# Head Decoration Protein: Predicting the Effect of Binder Mutations

The target is the head decoration protein from Fusobacterium, and the binder is an 89-residue minibinder.

Target sequence: MSKVIKPDNLIIDTGIGLVKKGVKLAAGTYKRGTAIGFVTDTYKMIGEETFTVDTLEGILAEDITVTNDEIAIIYLTGQFNLSEIIVKSGTQAKDLIPHGRKLGIFLF

Starting binder sequence: GLIEYTEIVLDKNGEIKLVDFYDKNNNIVQSYSIPSDVEQDDDDELILEWELNGKPVRAIVNKKTIKQDIDGVVETFTEDKDTGRMIPQ

The predicted pose of the binder on its target:
Amino acid sequence: MSKVIKPDNLIIDTGIGLVKKGVKLAAGTYKRGTAIGFVTDTYKMIGEETFTVDTLEGILAEDITVTNDEIAIIYLTGQFNLSEIIVKSGTQAKDLIPHGRKLGIFLF
Amino acid sequence: GLIEYTEIVLDKNGEIKLVDFYDKNNNIVQSYSIPSDVEQDDDDELILEWELNGKPVRAIVNKKTIKQDIDGVVETFTEDKDTGRMIPQ
């Protein structure tokens, strides 16, 4: 049986190479396009306590539910559609822009 | 071809969750996240359709092979055991 899958609009193809990294996220359910911060030794959704926009580390490449030691793929670099970026309620994804540009994460 | 290799990410149950298509410079030219509610039996194929440089692309994907039709030119990609990437035969 064949199933047709449509692409999403997260990645903007501009010829900038994407670098992927496997990380262990804090327990939770995450959607592809979630902005991920790194604080001390933990990867977690931007907007969680202490995970402010300046802690940005990557953009989650996949939907995933983490309960223990699951490894999630994040994009460390690339160009992404800002409207597809997910942060916790109370945080504005647009505030990631100045931090992302310093990392090679370009949000448009 | 325009697509040099493809990477497939599997979830913990062995189901396809991410398919990334790369050019020769390691740029992603297309990326698919497969919803978890899409059933994937061993005989199932995923059909991924897009346009690349004005040309239609149709990729038929399972865990062992990818058949890509780019503007009528068909190539078969299989896993390279050294890298885990799907490369042309």
């Amino acid at each position: 049986m064949s199933k047709v899958i449509k692409p999403d609009n997260l990645i903007i193809d501009t010829g900038i190479g994407l670098v992927k990294k496997g990380v262990k996220l804090a327990a939770g359910t995450y959607k592809r396009g979630t902005a991920i911060g790194f604080v001390t030794d933990t990867y977690k959704m931007i907007g969680e306590e202490t995970f402010t926009v300046d802690t940005l580390e990557g953009i989650l490449a996949e939907d995933i539910t983490v309960t223990n030691d699951e490894i999630a793929i994040i994009y460390l670099t690339g160009q992404f559609n800002l409207s597809e970026i997910i942060v916790k309620s109370g945080t504005q994804a647009k505030d990631l822009i100045p931090h992302g540009r310093k990392l090679g994460i370009f949000l448009f | 071809g325009l697509i040099e290799y493809t990477e497939i990410v599997l979830d913990k149950n062995g189901e396809i969750k991410l398919v990334d298509f790369y050019d020769k410079n390691n740029n992603i030219v297309q990326s698919y996240s497969i919803p978890s509610d899409v059933e994937q039996d061993d005989d199932d194929e995923l059909i991924l359709e897009w346009e690349l440089n004005g040309k239609p692309v149709r990729a038929i994907v399972n865990k062992k092979t990818i058949k890509q039709d780019i503007d009528g030119v068909v190539e078969t990609f299989t896993e390279d055991k050294d890298t885990g990437r799907m490369i042309p035969q």

Every structure and every binding effect described here is a computational inference, not a laboratory observation.

## L18K and E45D

The first parent is the starting binder. On its second strand, Leu18 packs against the target's Ala61. On its fourth, Glu45 pairs backbone to backbone with the target's Met1 and Lys3. What is the effect of making L18K and E45D together on binding to the target?

Negative, by prediction, so the parent stays. The model gives no trustworthy placement for either new side chain. A likely factor is that Lys18 puts a charge where a greasy side chain met Ala61, but the two mutations are not separated.

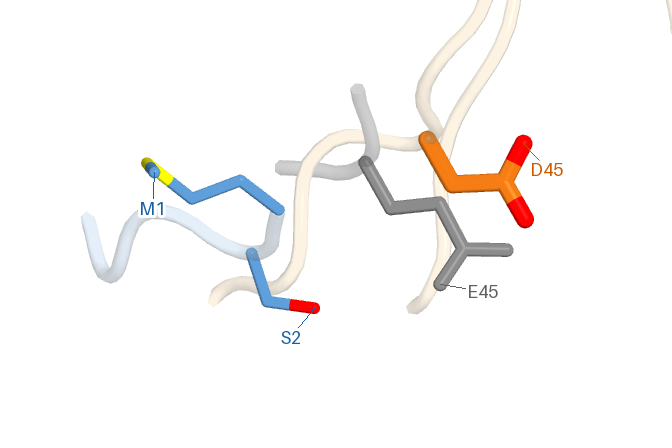
Close-up of E45D laid onto the earlier design's pose, near the target's Met1 and Ser2, with the old side chain gray, the new one orange and the target blue. Here and below, any dashes link polar atoms that lie close in one sampled model; only those that persist from model to model count as bonds in the text.

## K17R

Lys17, on the binder's second strand, forms a salt bridge with the target's Glu62 and packs against it. Which better describes the K17R variant: a stronger binder than the parent, or a weaker one?

A stronger binder, by prediction, and it becomes the parent. Arg17 keeps the positive charge, which suits the acidic pair Glu62 and Asp63. Yet the modelled contact with both is only light, so the contacts do not fully explain the gain.

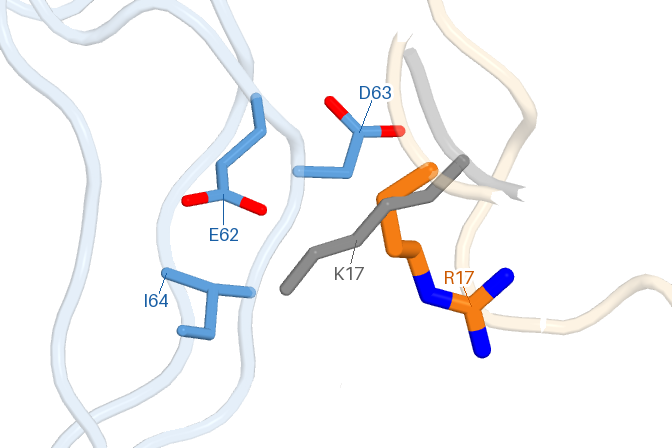
Close-up of K17R, with the target's Glu62, Asp63 and Ile64.

## L18Q, S33D and I47V

Three binder residues change at once. Leu18 packs on the target's Ala61, the loop residue Ser33 packs on the target's Arg32, and Ile47, on the fourth strand, packs on the target's Ser2 and Val4 while its backbone pairs with Lys3 and Ile5. Would you label the L18Q, S33D and I47V variant as gain, loss or neutral with respect to binding?

A large predicted loss; the parent is kept. No reliable pose emerges, so the new contacts cannot be read. Polar Gln18 and the smaller Val47 both offer less greasy surface, which may contribute, but the share of each mutation is unknown.

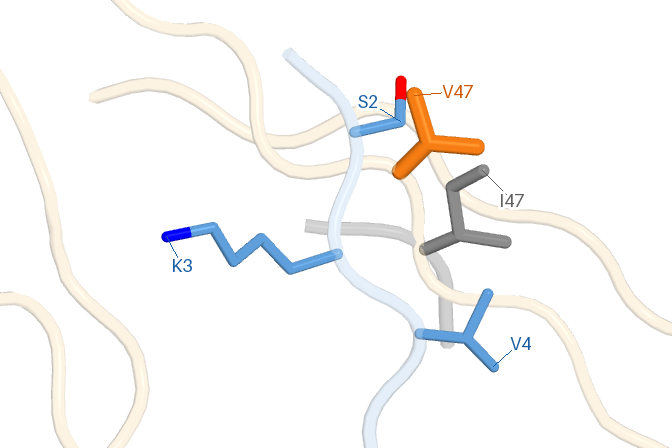
Close-up of I47V laid onto the earlier design's pose, with the target's Ser2, Lys3 and Val4.

## R17E and D44N

Arg17 lies lightly against the target's Glu62 and Asp63. Asp44, on the binder's fourth strand, hydrogen-bonds to the backbone of the target's Met1. What do R17E and D44N together do to binding?

Negative, and strongly so by prediction; the parent stands. Neither new residue is placed with confidence. Glu17 would bring a negative charge towards two acidic target residues, so repulsion is a plausible cause, though D44N may also matter.

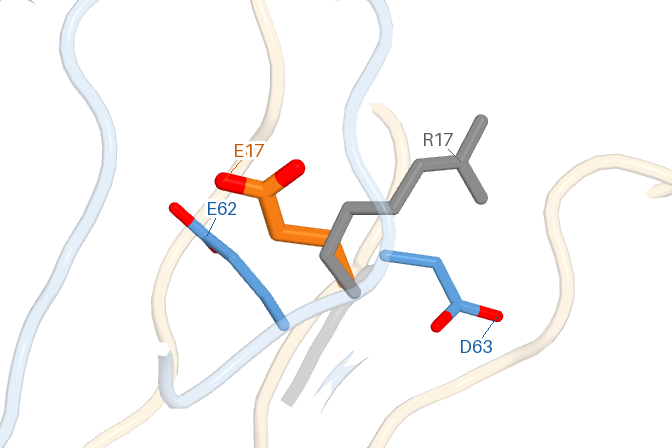
Close-up of R17E, with the target's Glu62 and Asp63.

## N27R, V29I and Y32K

Asn27, in a binder loop, packs on the target's Gly15. Val29, on the third strand, grazes Asp13. Tyr32, on the same strand, packs on the target's Ile5, Lys6 and Pro7. With N27R, V29I and Y32K in place, is the design a stronger binder than the parent, or a weaker one?

A stronger one, by prediction, and the new parent. Arg27 hydrogen-bonds to the backbone of Gly15, and Ile29 lightly touches Ile11, Asp13 and Leu18 of the target. Lys32 leaves Tyr32's old partners and packs on Asp8, also hydrogen-bonding to its backbone. Elsewhere, the binder's Arg17 now reaches the target's Ile71 and Ile73, while salt bridges from Glu7 and Lys12 disappear. Lys32's positive charge plausibly suits acidic Asp8, but the gain belongs to the set.

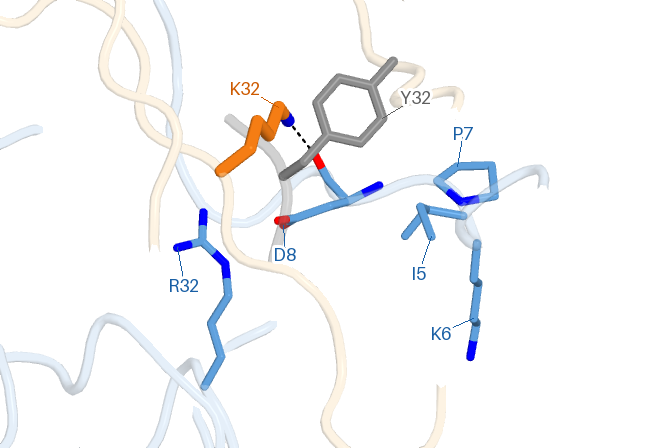
Close-up of Y32K, with the target's Ile5, Lys6, Pro7, Asp8 and Arg32.

## I28F and L48A

Ile28, in a binder loop, pairs through its backbone with the target's Leu18 and packs on Leu18 and Lys20. Leu48, on the fourth strand, packs on the target's Ile5. Is the combination of I28F and L48A a gain, a loss or neutral for binding?

A loss, and a large one by prediction, leaving the parent in place. The new contacts are not resolved. Ala48 has much less greasy surface to offer Ile5, a probable factor, but the bulkier Phe28 could be equally to blame.

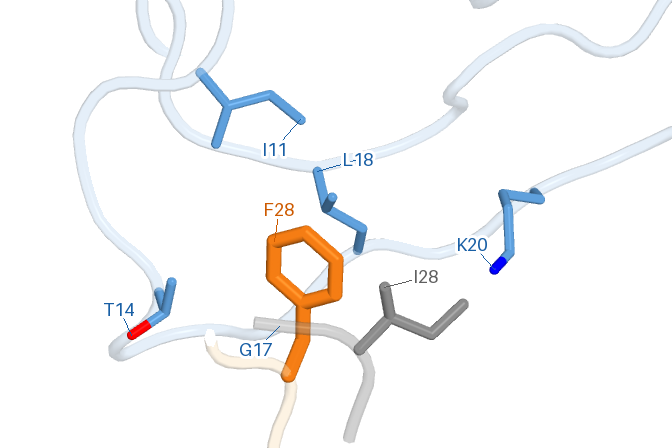
Close-up of I28F, with the target's Ile11, Thr14, Gly17, Leu18 and Lys20.

## L18Y, I47H and N53R

In this parent, the binder's Leu18 packs on the target's Ile73. Ile47 still packs on Ser2 and Val4 and pairs with the backbone of Lys3 and Ile5. The loop residue Asn53 has no steady target contact. How do L18Y, I47H and N53R affect binding?

Negative, again by a wide predicted margin; the parent remains. The pose is too uncertain to show what replaces the old contacts. His47 is more polar than Ile47, a poorer match for Val4, but this design cannot show which mutation does the damage.

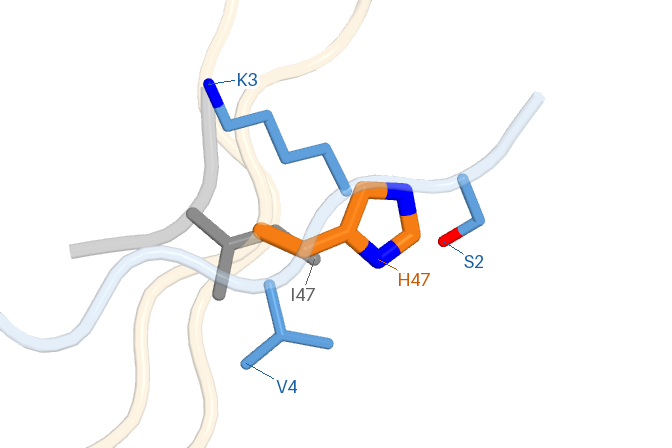
Close-up of I47H, with the target's Ser2, Lys3 and Val4.

## I28L, S33F and D44N

Ile28 keeps the contacts described above. Ser33 hydrogen-bonds to the backbone of the target's Ala61 and packs on Glu62. Asp44 forms a salt bridge with the target's Lys3 and packs on Met1 and Lys3. Does the I28L, S33F and D44N variant bind more strongly than the parent, or more weakly?

More weakly, by prediction, so the parent holds. Leu28 reproduces Ile28's contacts. Phe33 packs on the target's Arg32, Glu62 and Asp63 but loses the hydrogen bond to Ala61. Asn44 hydrogen-bonds to the Met1 backbone but, being uncharged, cannot keep the salt bridge with Lys3, which may be part of the cost. The binder's Arg17 also loses Ile71 and Ile73.

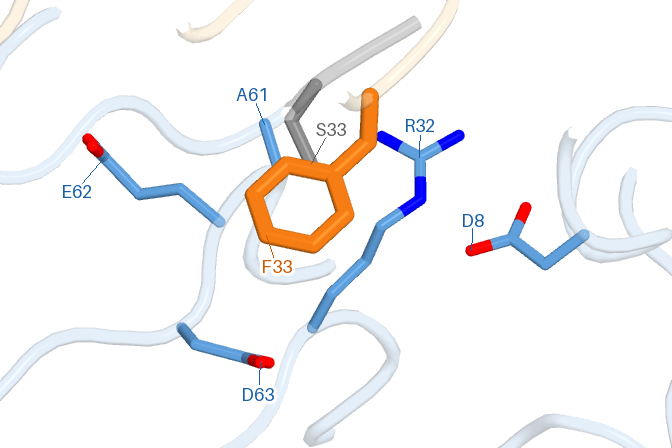
Close-up of S33F, with the target's Asp8, Arg32, Ala61, Glu62 and Asp63.

## L10Y and L46Y

Leu10, on the binder's first strand, has no steady target contact. Leu46, on the fourth, packs on the target's Lys3. Should L10Y plus L46Y be labelled gain, loss or neutral?

A predicted gain, and this design becomes the parent. Tyr46 packs on Ile5 as well as Lys3, and its larger aromatic side chain probably helps it cover both. Tyr10 still touches nothing on the target, but its share of the gain is untested.

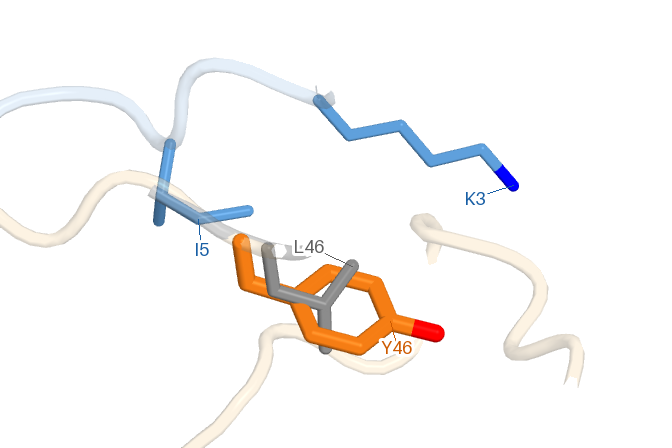
Close-up of L46Y, with the target's Lys3 and Ile5.

## G14D and N26D

Gly14, on the binder's second strand, and Asn26, in a loop, both lack steady target contacts. What is the effect of G14D and N26D on binding?

Neutral, by prediction, and the parent is unchanged. Neither Asp gains a target contact, which fits the absence of a clear effect.

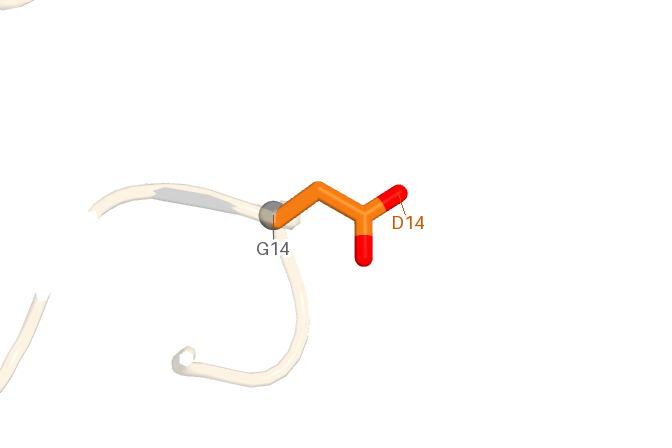
Close-up of G14D, with no target residue close enough to be drawn.

## N62T

Asn62, on the binder's fifth strand, makes no steady target contact. Is the N62T variant a stronger binder than the parent, or a weaker one?

Neither; it is predicted to bind equivalently, and the parent stays. Thr62 is also clear of the target. The binder's Glu49 no longer packs on the target's Pro7, with no evident cost.

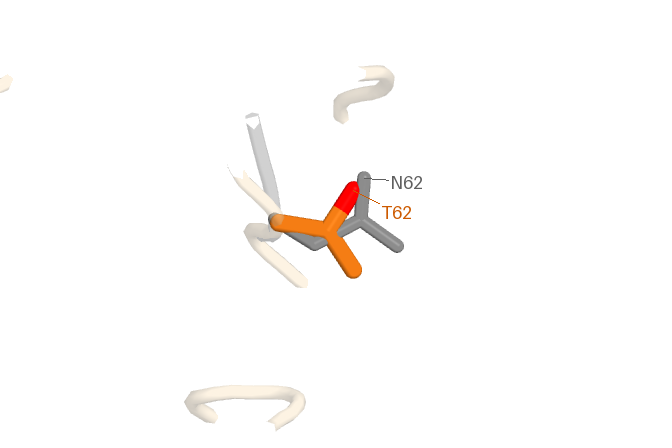
Close-up of N62T, with no target residue close enough to be drawn.

## K32Y, E39A and E45T

Lys32 packs on the target's Asp8 and hydrogen-bonds to its backbone, though it sits near the like-charged Arg32. The loop residue Glu39 uses its backbone to hydrogen-bond to Lys3. Glu45 pairs with the backbone of Met1 and Lys3, and also hydrogen-bonds to and packs on Ser2. Gain, loss or neutral for K32Y, E39A and E45T?

A large predicted loss; the parent survives. Tyr32 returns to the target's Ile5, Lys6 and Pro7, Ala39 keeps its backbone bond, and Thr45 keeps the strand pairing but not the Ser2 contacts. The shorter Thr45 may reach less well, and Tyr32 gives up the positive charge beside Asp8. The design does not separate these effects.

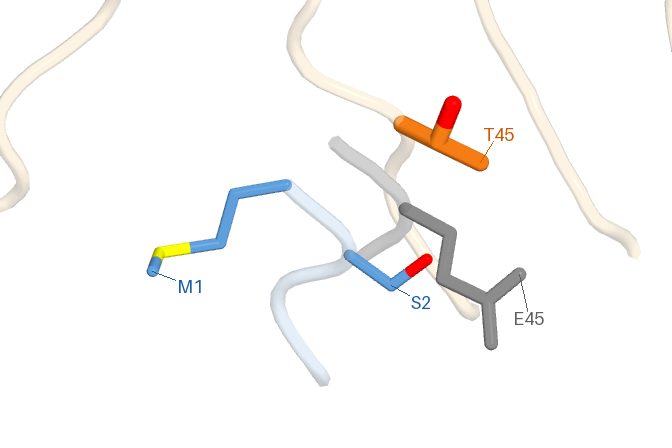
Close-up of E45T, with the target's Met1 and Ser2.

## E15K and I29M

Glu15, on the binder's second strand, has no steady target contact. Ile29, on the third, only brushes the target's Ile11, Asp13, Thr14 and Leu18. What do E15K and I29M do to binding?

Positive, by prediction, and the pair enters the parent. Met29 packs on the target's Gly15, while Lys15 still makes no steady contact. Asp41 of the binder regains a salt bridge with the target's Lys3. Met29's longer side chain may help, but the gain cannot be assigned to either mutation.

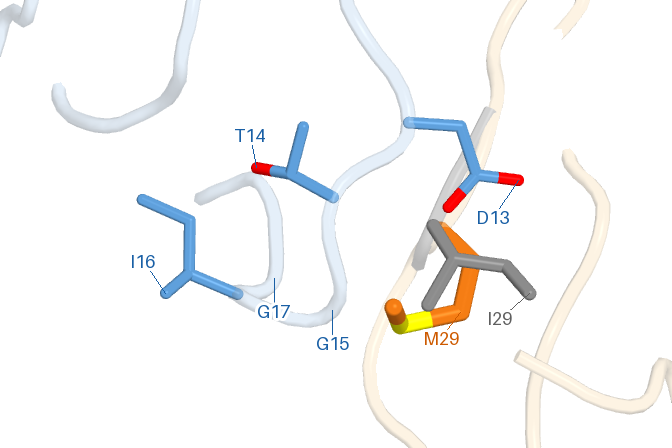
Close-up of I29M, with the target's Asp13, Thr14, Gly15, Ile16 and Gly17.

## R27I and S31N

Arg27 lies lightly against the target's Gly15 and Gly17. Ser31, on the binder's third strand, hydrogen-bonds to Arg32 through its backbone and to Tyr75, on which it also packs. Which describes the R27I and S31N variant: stronger than the parent, or weaker?

Weaker, by a large predicted margin, so the parent is retained. Ile27 packs on Gly17, and Asn31 keeps its predecessor's contacts while adding a hydrogen bond to Arg32. Those local changes do not explain the drop. Contacts are lost elsewhere, including Lys32's packing on Asp8.

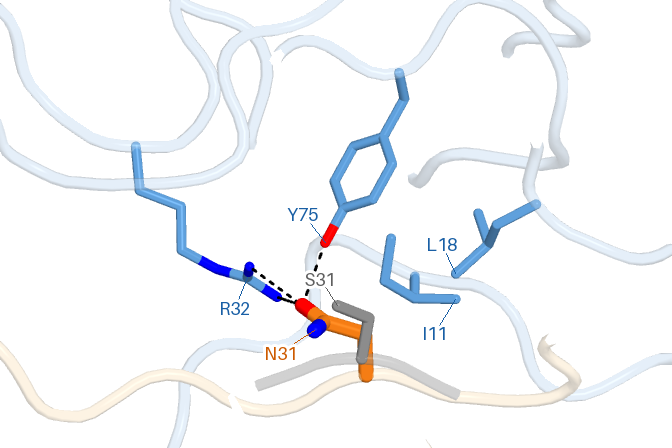
Close-up of S31N, with the target's Ile11, Leu18, Arg32 and Tyr75.

## W50N

Trp50, on the binder's fourth strand, lightly touches the target's Asp8 and Asn9. How would you label W50N: gain, loss or neutral?

Loss, and a large one by prediction; the parent stays. Asn50 hydrogen-bonds to the backbone of Asp8, but Lys32 loses its own contacts with that residue. Losing Trp50's broad aromatic surface is a likely contributor, and here a single mutation accounts for the whole effect.

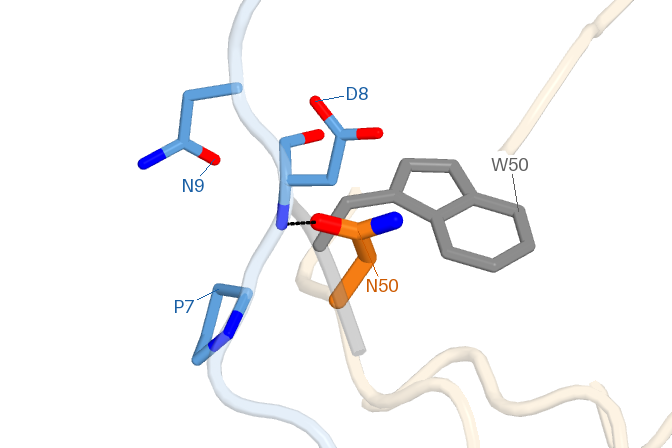
Close-up of W50N, with the target's Pro7, Asp8 and Asn9.

## M29I, L48M and N62T

Met29 packs on the target's Gly15, Leu48 packs on Ile5, and Asn62 touches nothing steadily. What is the combined effect of M29I, L48M and N62T?

Neutral, by prediction, so the parent is not replaced. Ile29 falls back to light contact with the target's Ile11, Asp13 and Leu18. Met48 still packs on Ile5, plausibly because it is also greasy, and Thr62 stays clear.

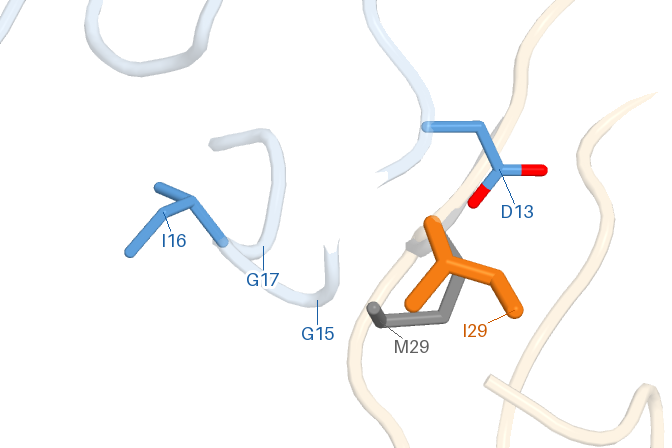
Close-up of M29I, with the target's Asp13, Gly15, Ile16 and Gly17.

## The best design

The design that introduced E15K and I29M remains the best. It carries L10Y, E15K, K17R, N27R, V29M, Y32K and L46Y, and is predicted to bind far better than the starting binder.

Final binder sequence: GLIEYTEIVYDKNGKIRLVDFYDKNNRIMQSKSIPSDVEQDDDDEYILEWELNGKPVRAIVNKKTIKQDIDGVVETFTEDKDTGRMIPQ

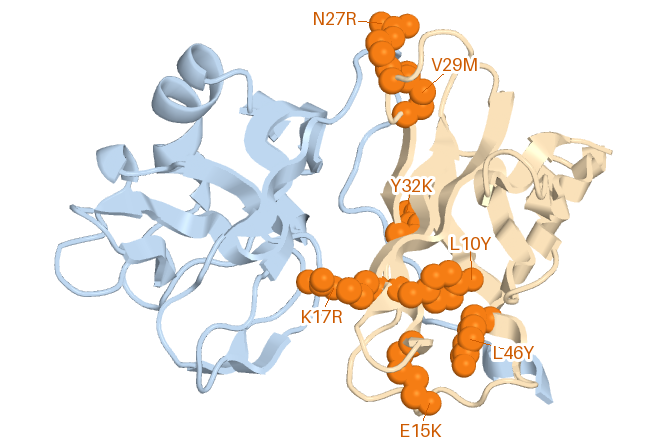
The whole final complex, with the target pale blue, the binder pale orange and the side chains that differ from the start as orange spheres.

## What this target wants from a binder

The predictions favor a positive side chain at binder position 17, facing the target's Glu62 and Asp63. Arg beats Lys there on its own, while Glu appears in a design that does far worse. Lys32 beside Asp8 also fits the better designs, though it was never tested alone.

Along the binder's fourth strand, the predictions favor greasy or aromatic residues facing the target's first strand: Tyr46, Ile47 and Leu48, with Met48 apparently tolerated. Trp50 has the clearest support, since replacing it alone is very costly. Asp44 and Glu45 are best kept, as every design that changes either one loses, always alongside other mutations.

Leu18 is also worth keeping: Lys, Gln and Tyr all appear there only in losing combinations. Ser33 follows the same pattern with Asp and Phe. Position 29 seems to accept Ile or Met, and positions 14, 26 and 62, away from the target, tolerate the changes tried.

The main things to avoid are negative charge at position 17, loss of the aromatic side chain at 50, and polar or shortened side chains where the fourth strand packs on the target. The last is a cautious lesson, because those mutations always came in company.